# A nanobody against a Stenotrophomonas DUF1883 protein

The nanobody covered a surface of the Stenotrophomonas DUF1883 domain-containing protein formed mainly by strands near the two ends of the chain. This patch mixed hydrophobic side chains with accessible backbone groups and acidic residues. Every structure and binding effect described here was computed, not measured.

Target sequence: MQMNYVKWDLGILQAGDVIEITLTRAANVRLMTPSNLASYRNGRRHQFHGGLVNTSPFHLTVPSSGPWHLTIDTAGLAGSTQASVQVLPRPLPPA

Starting nanobody, numbered sequentially along the chain: QLQLVESGGGLVQAGGSMRLSCAASGSVTVDLEGWHRQAPGKQRELVAAIRNDLIYYDDSVKGRFTISRDNTKNTVYLQMNSLKVEDTAVYYCARWSLTGPFKQYWGQGTQVTVSS

In silico complex, binder last:
Amino acid sequence: MQMNYVKWDLGILQAGDVIEITLTRAANVRLMTPSNLASYRNGRRHQFHGGLVNTSPFHLTVPSSGPWHLTIDTAGLAGSTQASVQVLPRPLPPA
Amino acid sequence: QLQLVESGGGLVQAGGSMRLSCAASGSVTVDLEGWHRQAPGKQRELVAAIRNDLIYYDDSVKGRFTISRDNTKNTVYLQMNSLKVEDTAVYYCARWSLTGPFKQYWGQGTQVTVSS
Repeated sequence: MQMNYVKWDLGILQAGDVIEITLTRAANVRLMTPSNLASYRNGRRHQFHGGLVNTSPFHLTVPSSGPWHLTIDTAGLAGSTQASVQVLPRPLPPA
Repeated sequence: QLQLVESGGGLVQAGGSMRLSCAASGSVTVDLEGWHRQAPGKQRELVAAIRNDLIYYDDSVKGRFTISRDNTKNTVYLQMNSLKVEDTAVYYCARWSLTGPFKQYWGQGTQVTVSS
């Protein structure tokens, strides 16, 4: 089974980093560790953060420091989407 | 434009050491620098990365590989010690811009071959 998706290799992130995703149409958004991405790619059980997103911009908070991948697909949805992804800088604590 | 050039690869006996260099030309602000590798028939995998105050190593290389940066030469290094045959791969340096539009910049790759 082959999954159609677009993937961003975000390298390494810190816990509490905020990922901002912008979408032109609703899409399934998944934030995954490398091991969960491997499971996802092979059609096995996996954990992810996110889900069906129908708002833009959408924000995900990184739950732990380390390597992360983000995928976007429209499986089970009508049409296609255009997406962009960035990591927002961490704000300094309020004075 | 950012251009990345790897050097330092080649043939080495198992147990040996090698240092890869990644020199950058151009002036683009990036958030993250690292090394990936791709063995024959395998997917490209992240080996090591450095982001300001965060350093990452894949479990398969922890304790054997060290990533470092020389800011005066705009160069990132991967010191590889205690090399194993399974470390044989093409090694790619990469840089990421994560804030603002996402962008990755890749080098052309350098072959590392570890013989028994």

Initially, binder Leu32 in CDR1 and Ala49, Arg51, Leu54 and Tyr56 in CDR2 surrounded target Ile12. CDR3 lay against target Trp8 through Gly11 and reached Gln86, Val87 and Pro89. Each mutant was built on the template, meaning the best design up to that point.

## 1. L54Y

Judged against the template, the L54Y mutant's predicted hold on the target was firmer. Leu54 in CDR2 had touched only target Ile12. Tyrosine kept that contact, reached target Gln14 and hydrogen-bonded to the Gly66 backbone, so its longer, hydroxyl-tipped side chain probably made better use of the site. The replacement was carried forward.

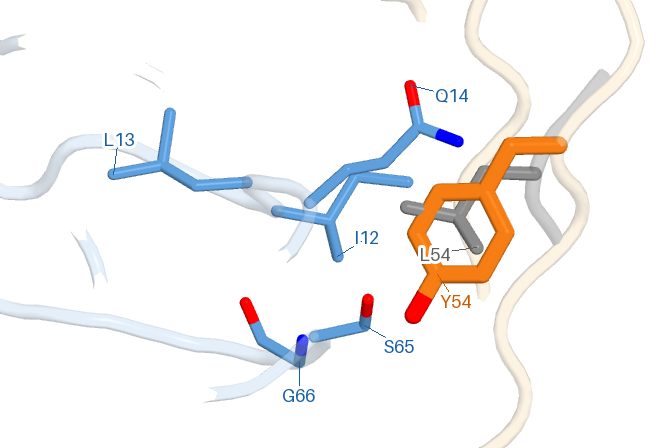
L54Y beside target Ile12, Gln14 and Gly66, with the old side chain gray, the new one orange and target residues blue. In every panel, a dashed line is a polar contact in that particular model; the description keeps to bonds found in a majority of the models.

## 2. Y54L/L98F/T99N

Predicted binding by the Y54L/L98F/T99N mutant resembled that of the template, which was retained. Leu54 gave up target Gln14 and Gly66. In CDR3, Phe98 reached target Leu13 and Pro89 but lost Leu10 and the backbone pairing with Val87, while Asn99 found no lasting partner. New packing may have offset the lost hydrogen bonds.

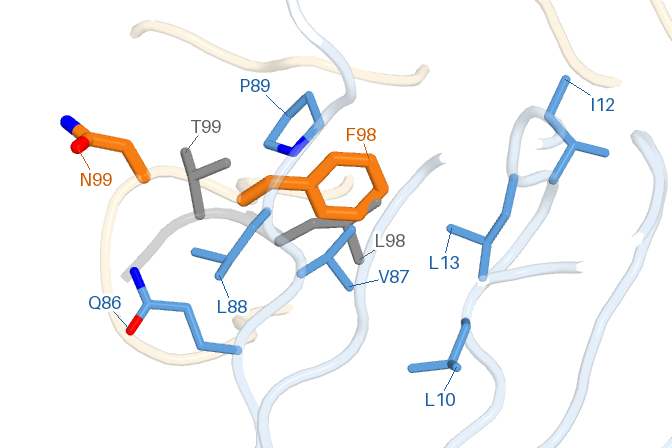
L98F and T99N near target Leu13, Val87 and Pro89.

## 3. L32Q/Y54L/T99G

For L32Q/Y54L/T99G, the predicted call was essentially unchanged binding. Unlike leucine, Gln32 hydrogen-bonded to the backbone of target Leu10 and Ile12. However, Leu54 touched only target Gln14, and Gly99 lost target Pro89. Gains and losses plausibly cancelled, and the template stayed.

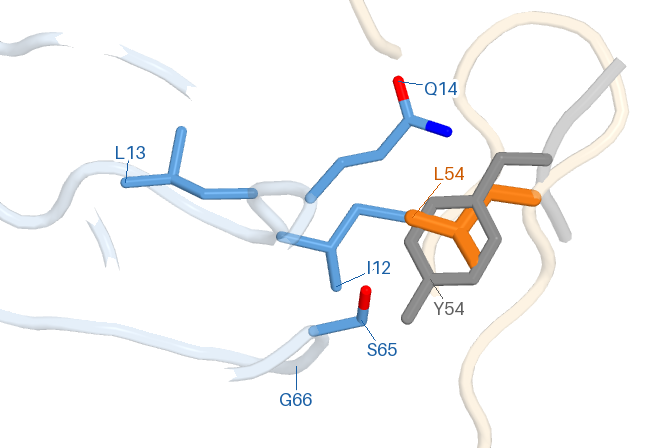
Y54L near target Ile12, Gln14 and Gly66.

## 4. L32V/R51V/L98F

L32V/R51V/L98F in the binder greatly weakened predicted binding, and no reliable pose emerged. Arg51 had hydrogen-bonded to the target Ile12 backbone and formed a salt bridge with Asp17, neither possible for a valine side chain. Phe98 had been tolerated in mutant 2, so suspicion fell on the two valines, whose effects could not be separated.

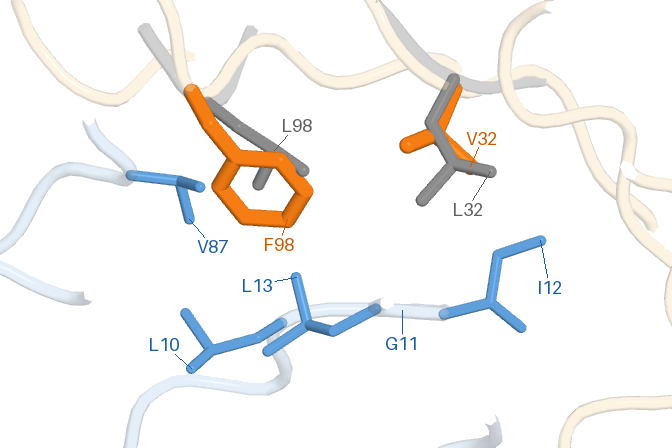
L98F and L32V laid onto the template's pose, near target Leu10, Ile12 and Val87.

## 5. L32T/R51Y/W96H

Relative to the template, the L32T/R51Y/W96H mutant's modelled hold was far looser, and its placement was uncertain. Binder Leu32, Arg51 and Trp96 had all engaged the target strand from Asp9 to Ile12, the latter two through hydrogen bonds to its backbone. Changing their lengths and shapes together probably spoiled that fit.

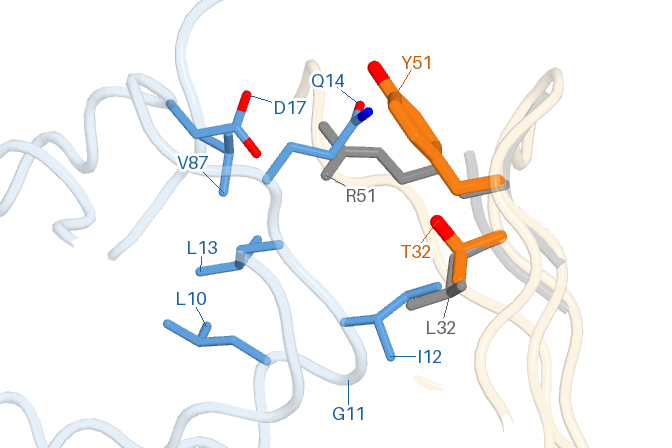
R51Y and L32T laid onto the template's pose, near target Gly11, Ile12 and Asp17.

## 6. Y54L/T99G

Computed binding by the Y54L/T99G mutant trailed that of the template. Leu54 lost target Gln14 and Gly66, while Gly99 left target Pro89 and only grazed Gln86 and Val87. Mutant 3 had differed solely by carrying Gln32 and had held level, which suggested that glutamine's hydrogen bonds had compensated there.

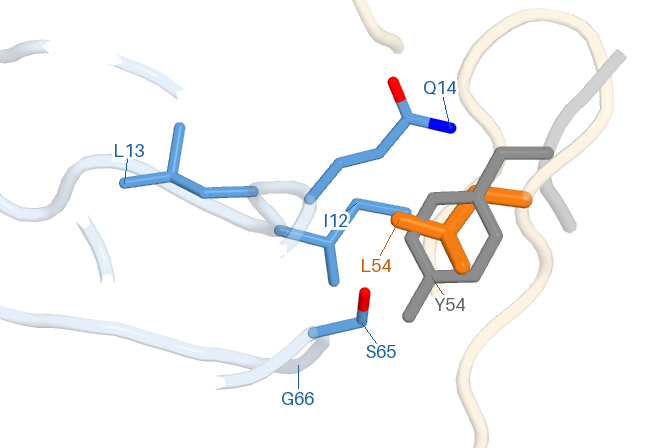
Y54L beside target Ile12, Gln14 and Gly66.

## 7. Y54W/L98I

The prediction for Y54W/L98I was enhanced binding. Trp54 gave up the hydrogen bond to target Gly66 but spread across Ile12, Leu13, Gln14 and Ser65. Ile98 reproduced leucine's contacts with target Leu10 and Val87. The broader ring was a plausible source of the gain, although neither replacement was tested alone. Both entered the template.

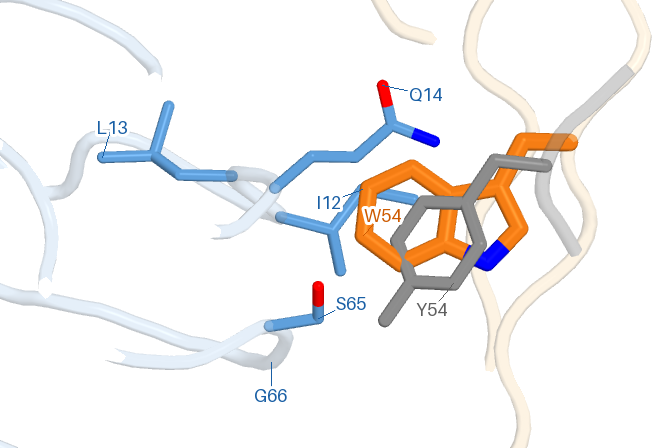
Y54W against target Ile12, Leu13, Gln14 and Ser65.

## 8. L32Q/W54L/T99G

Introducing L32Q/W54L/T99G weakened predicted binding. Gln32 again bonded to the backbone of target Leu10 and Ile12, but Leu54 kept only target Gln14, and Gly99 merely brushed target Val87, where threonine had rested. Glutamine apparently could not make up for both smaller side chains against this improved template.

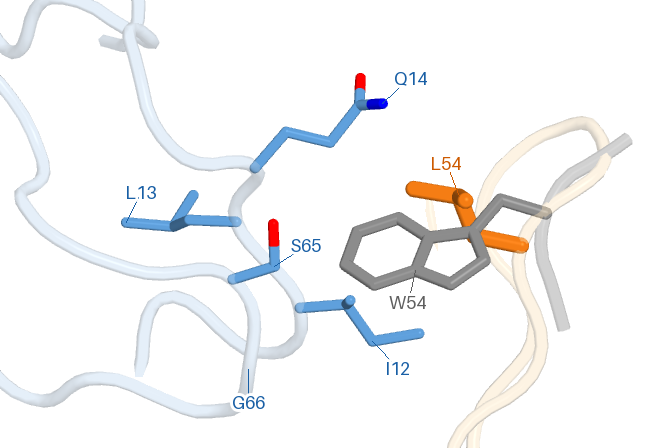
W54L near target Ile12, Leu13, Gln14 and Ser65.

## 9. W54L/Y56M/T99D

Compared with the template, the W54L/Y56M/T99D mutant's expected hold was much looser, with no dependable pose. Binder Trp54 and Tyr56 had both covered target Ile12, and Tyr56 also met target Pro67. Removing both rings may have undermined CDR2, though the new charge at binder position 99 could also have contributed.

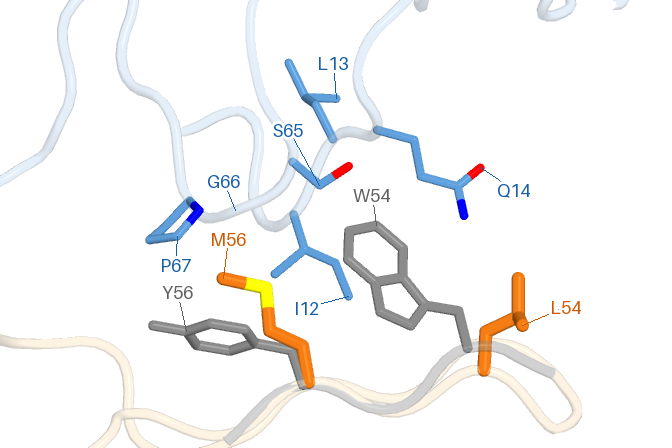
W54L and Y56M laid onto the template's pose, near target Ile12, Gln14 and Pro67.

## 10. L32Q/I98D/F102H

Predicted binding by the L32Q/I98D/F102H mutant surpassed that of the template. Gln32 added its bonds to the target Leu10 and Ile12 backbone. In CDR3, His102 kept phenylalanine's packing against target Trp8 and Leu10, bonded to the Asp9 backbone and paired main chains with Val85. Asp98 lost target Leu10 but stayed paired with Val87.

Elsewhere, binder Gln104 gained a hydrogen bond to target Asp9, while Arg51 lost its salt bridge. The richer hydrogen bonding probably outweighed the losses, and all three replacements were kept.

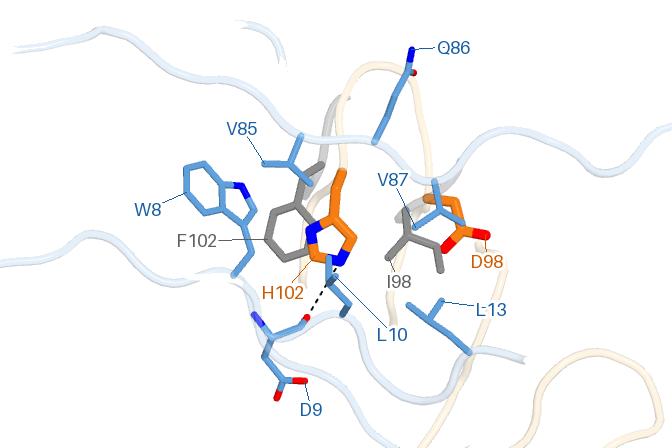
F102H and I98D near target Trp8, Asp9, Leu10, Val85 and Val87.

## 11. W96Y/T99I/H102L

For W96Y/T99I/H102L, the predicted call was sharply reduced binding. Trp96 and His102 had both hydrogen-bonded to the backbone of target Asp9. Tyr96 bonded to its side chain instead, and Leu102 had no polar side chain to offer. Ile99 touched target Pro89 in place of Gln86. Losing those bonds to the backbone seemed the likeliest cause, even though binder Gln104 picked one up.

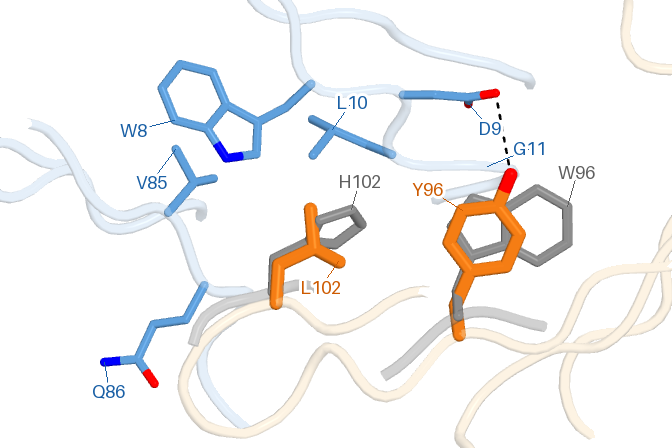
H102L and W96Y near target Trp8, Asp9, Leu10 and Val85.

## 12. Q32M

Q32M alone greatly weakened modelled binding and left no trustworthy pose. Methionine is about as long as glutamine but lacks the amide that had bonded to the target Leu10 and Ile12 backbone. This template therefore appeared to depend on those bonds, although earlier templates had docked with leucine here.

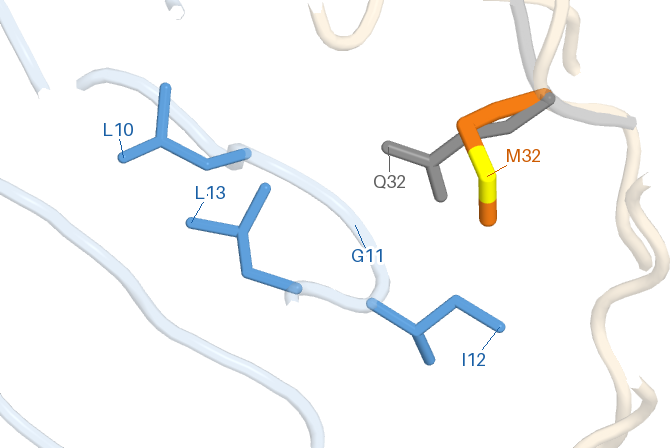
Q32M laid onto the template's pose, beside target Leu10, Gly11 and Ile12.

## 13. Q32Y/R51A

Judged against the template, the Q32Y/R51A mutant's computed hold was far looser, and its position was unresolved. Both original side chains had hydrogen-bonded to the backbone of target Ile12. Alanine could not do so, and tyrosine was probably too bulky to stand in for glutamine.

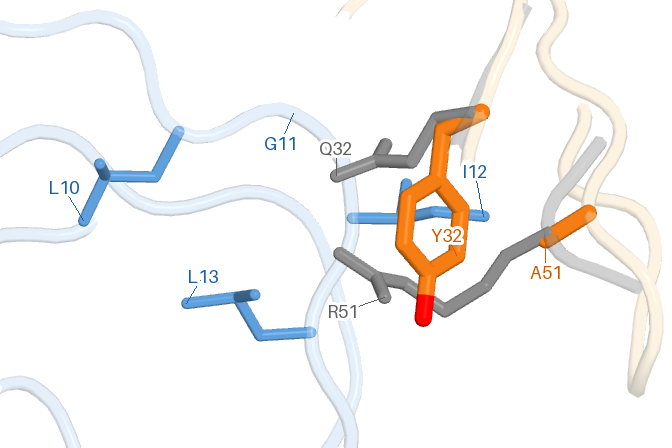
Q32Y and R51A laid onto the template's pose, near target Leu10 through Leu13.

## 14. Q32F/Y56W/Q104N

Predicted binding by the Q32F/Y56W/Q104N mutant fell far behind that of the template, again without a credible pose. Phe32 lacked the amide, which mutant 12 suggested could be explanation enough. Trp56 might also have crowded target Ile12 and Pro67, and the shorter Asn104 might have missed target Asp9.

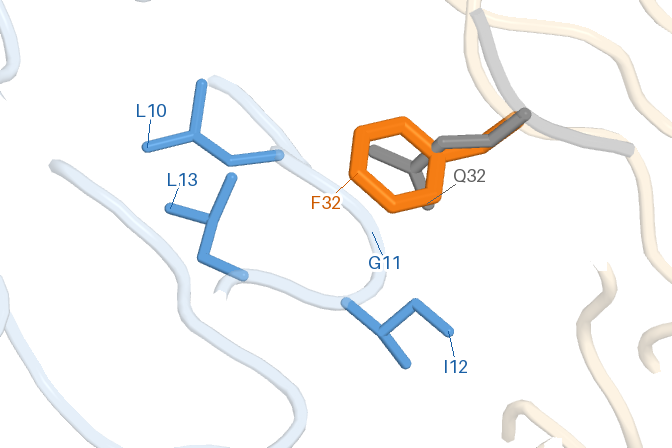
Q32F laid onto the template's pose, beside target Leu10, Gly11 and Ile12.

## 15. W54Y/S97K/D98E

The prediction for W54Y/S97K/D98E was enhanced binding. Tyr54 traded tryptophan's wider packing for the hydrogen bond to the target Gly66 backbone. Glu98 held target Val87 as aspartate had, and Lys97, like serine, made no persistent contact. The unchanged binder Arg51 regained its salt bridge with target Asp17, bonded to Gln14 and touched Leu13. That indirect effect may have explained the gain, but could not be assigned to one replacement. All three were carried forward.

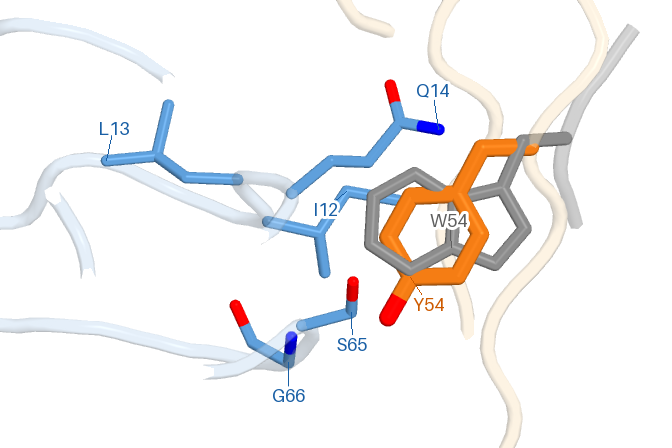
W54Y beside target Ile12, Gln14 and Gly66.

## 16. R51M/W96K/H102T

R51M/W96K/H102T in the binder severely weakened predicted binding. Met51 still touched target Ile12 but lost all of arginine's polar contacts. Lys96 bonded to the backbone of target Leu10 instead of Asp9 and covered less of the strand, while Thr102 scarcely reached the target. Binder Glu98 also came near target Asp17, probably adding charge repulsion to these losses.

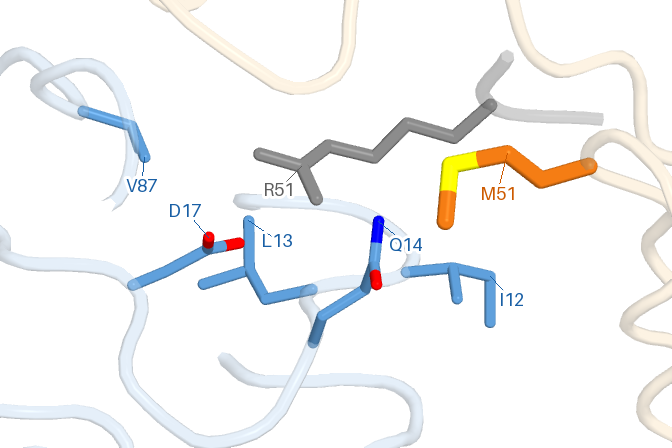
R51M near target Ile12, Gln14 and Asp17.

## 17. E98L/T99G/H102Y

Against the template, the E98L/T99G/H102Y mutant's predicted hold was far looser. Leu98 added packing against target Leu10, but Gly99 lost target Pro89. Tyr102 kept the bond to the target Asp9 backbone yet lost the pairing with Val85, perhaps because its larger ring displaced the loop. Binder Arg51 also released target Leu13 and Gln14. These scattered losses only partly explained so large a drop.

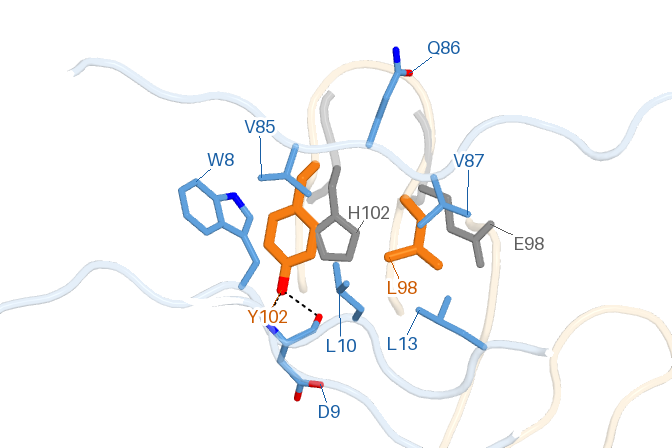
H102Y and E98L near target Asp9, Leu10, Val85 and Val87.

## The final design and what the target wants

Mutant 15 was the best overall, with predicted binding far stronger than at the start. It carried L32Q/L54Y/S97K/L98E/F102H.

Final sequence: QLQLVESGGGLVQAGGSMRLSCAASGSVTVDQEGWHRQAPGKQRELVAAIRNDYIYYDDSVKGRFTISRDNTKNTVYLQMNSLKVEDTAVYYCARWKETGPHKQYWGQGTQVTVSS

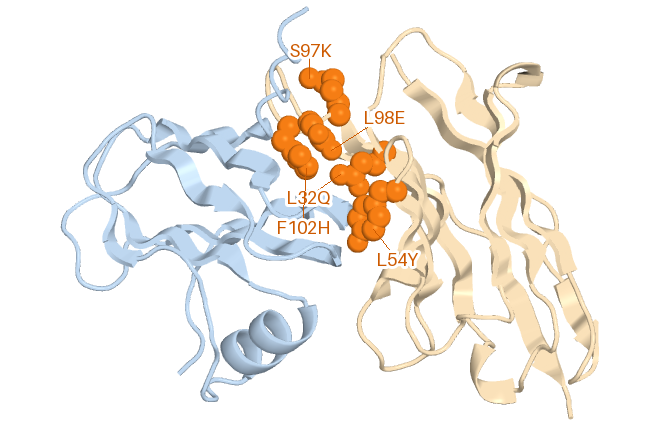
The final complex, with the target pale blue, the binder pale orange and side chains that differ from the start as orange spheres.

The predictions favored side chains that both covered the target strand from Trp8 to Ile12 and hydrogen-bonded to its backbone: binder Gln32, Arg51, Trp96 and His102. The evidence was most direct for the amide at position 32, since the others changed only in combinations. Around target Ile12, the better designs had tyrosine or tryptophan at binder position 54 and retained Tyr56. Binder position 98 accepted aliphatic or acidic residues, consistent with its main chain supplying the bond to target Val87.

The predictions argued against exchanging binder Gln32 for methionine or an aromatic residue, or shrinking position 54 to leucine. Every mutant that replaced Arg51, Tyr56, Trp96 or His102 fared far worse, and none that replaced Thr99 improved. Overall, they favored aromatic packing beside target Ile12 together with polar groups placed to meet the target's exposed backbone.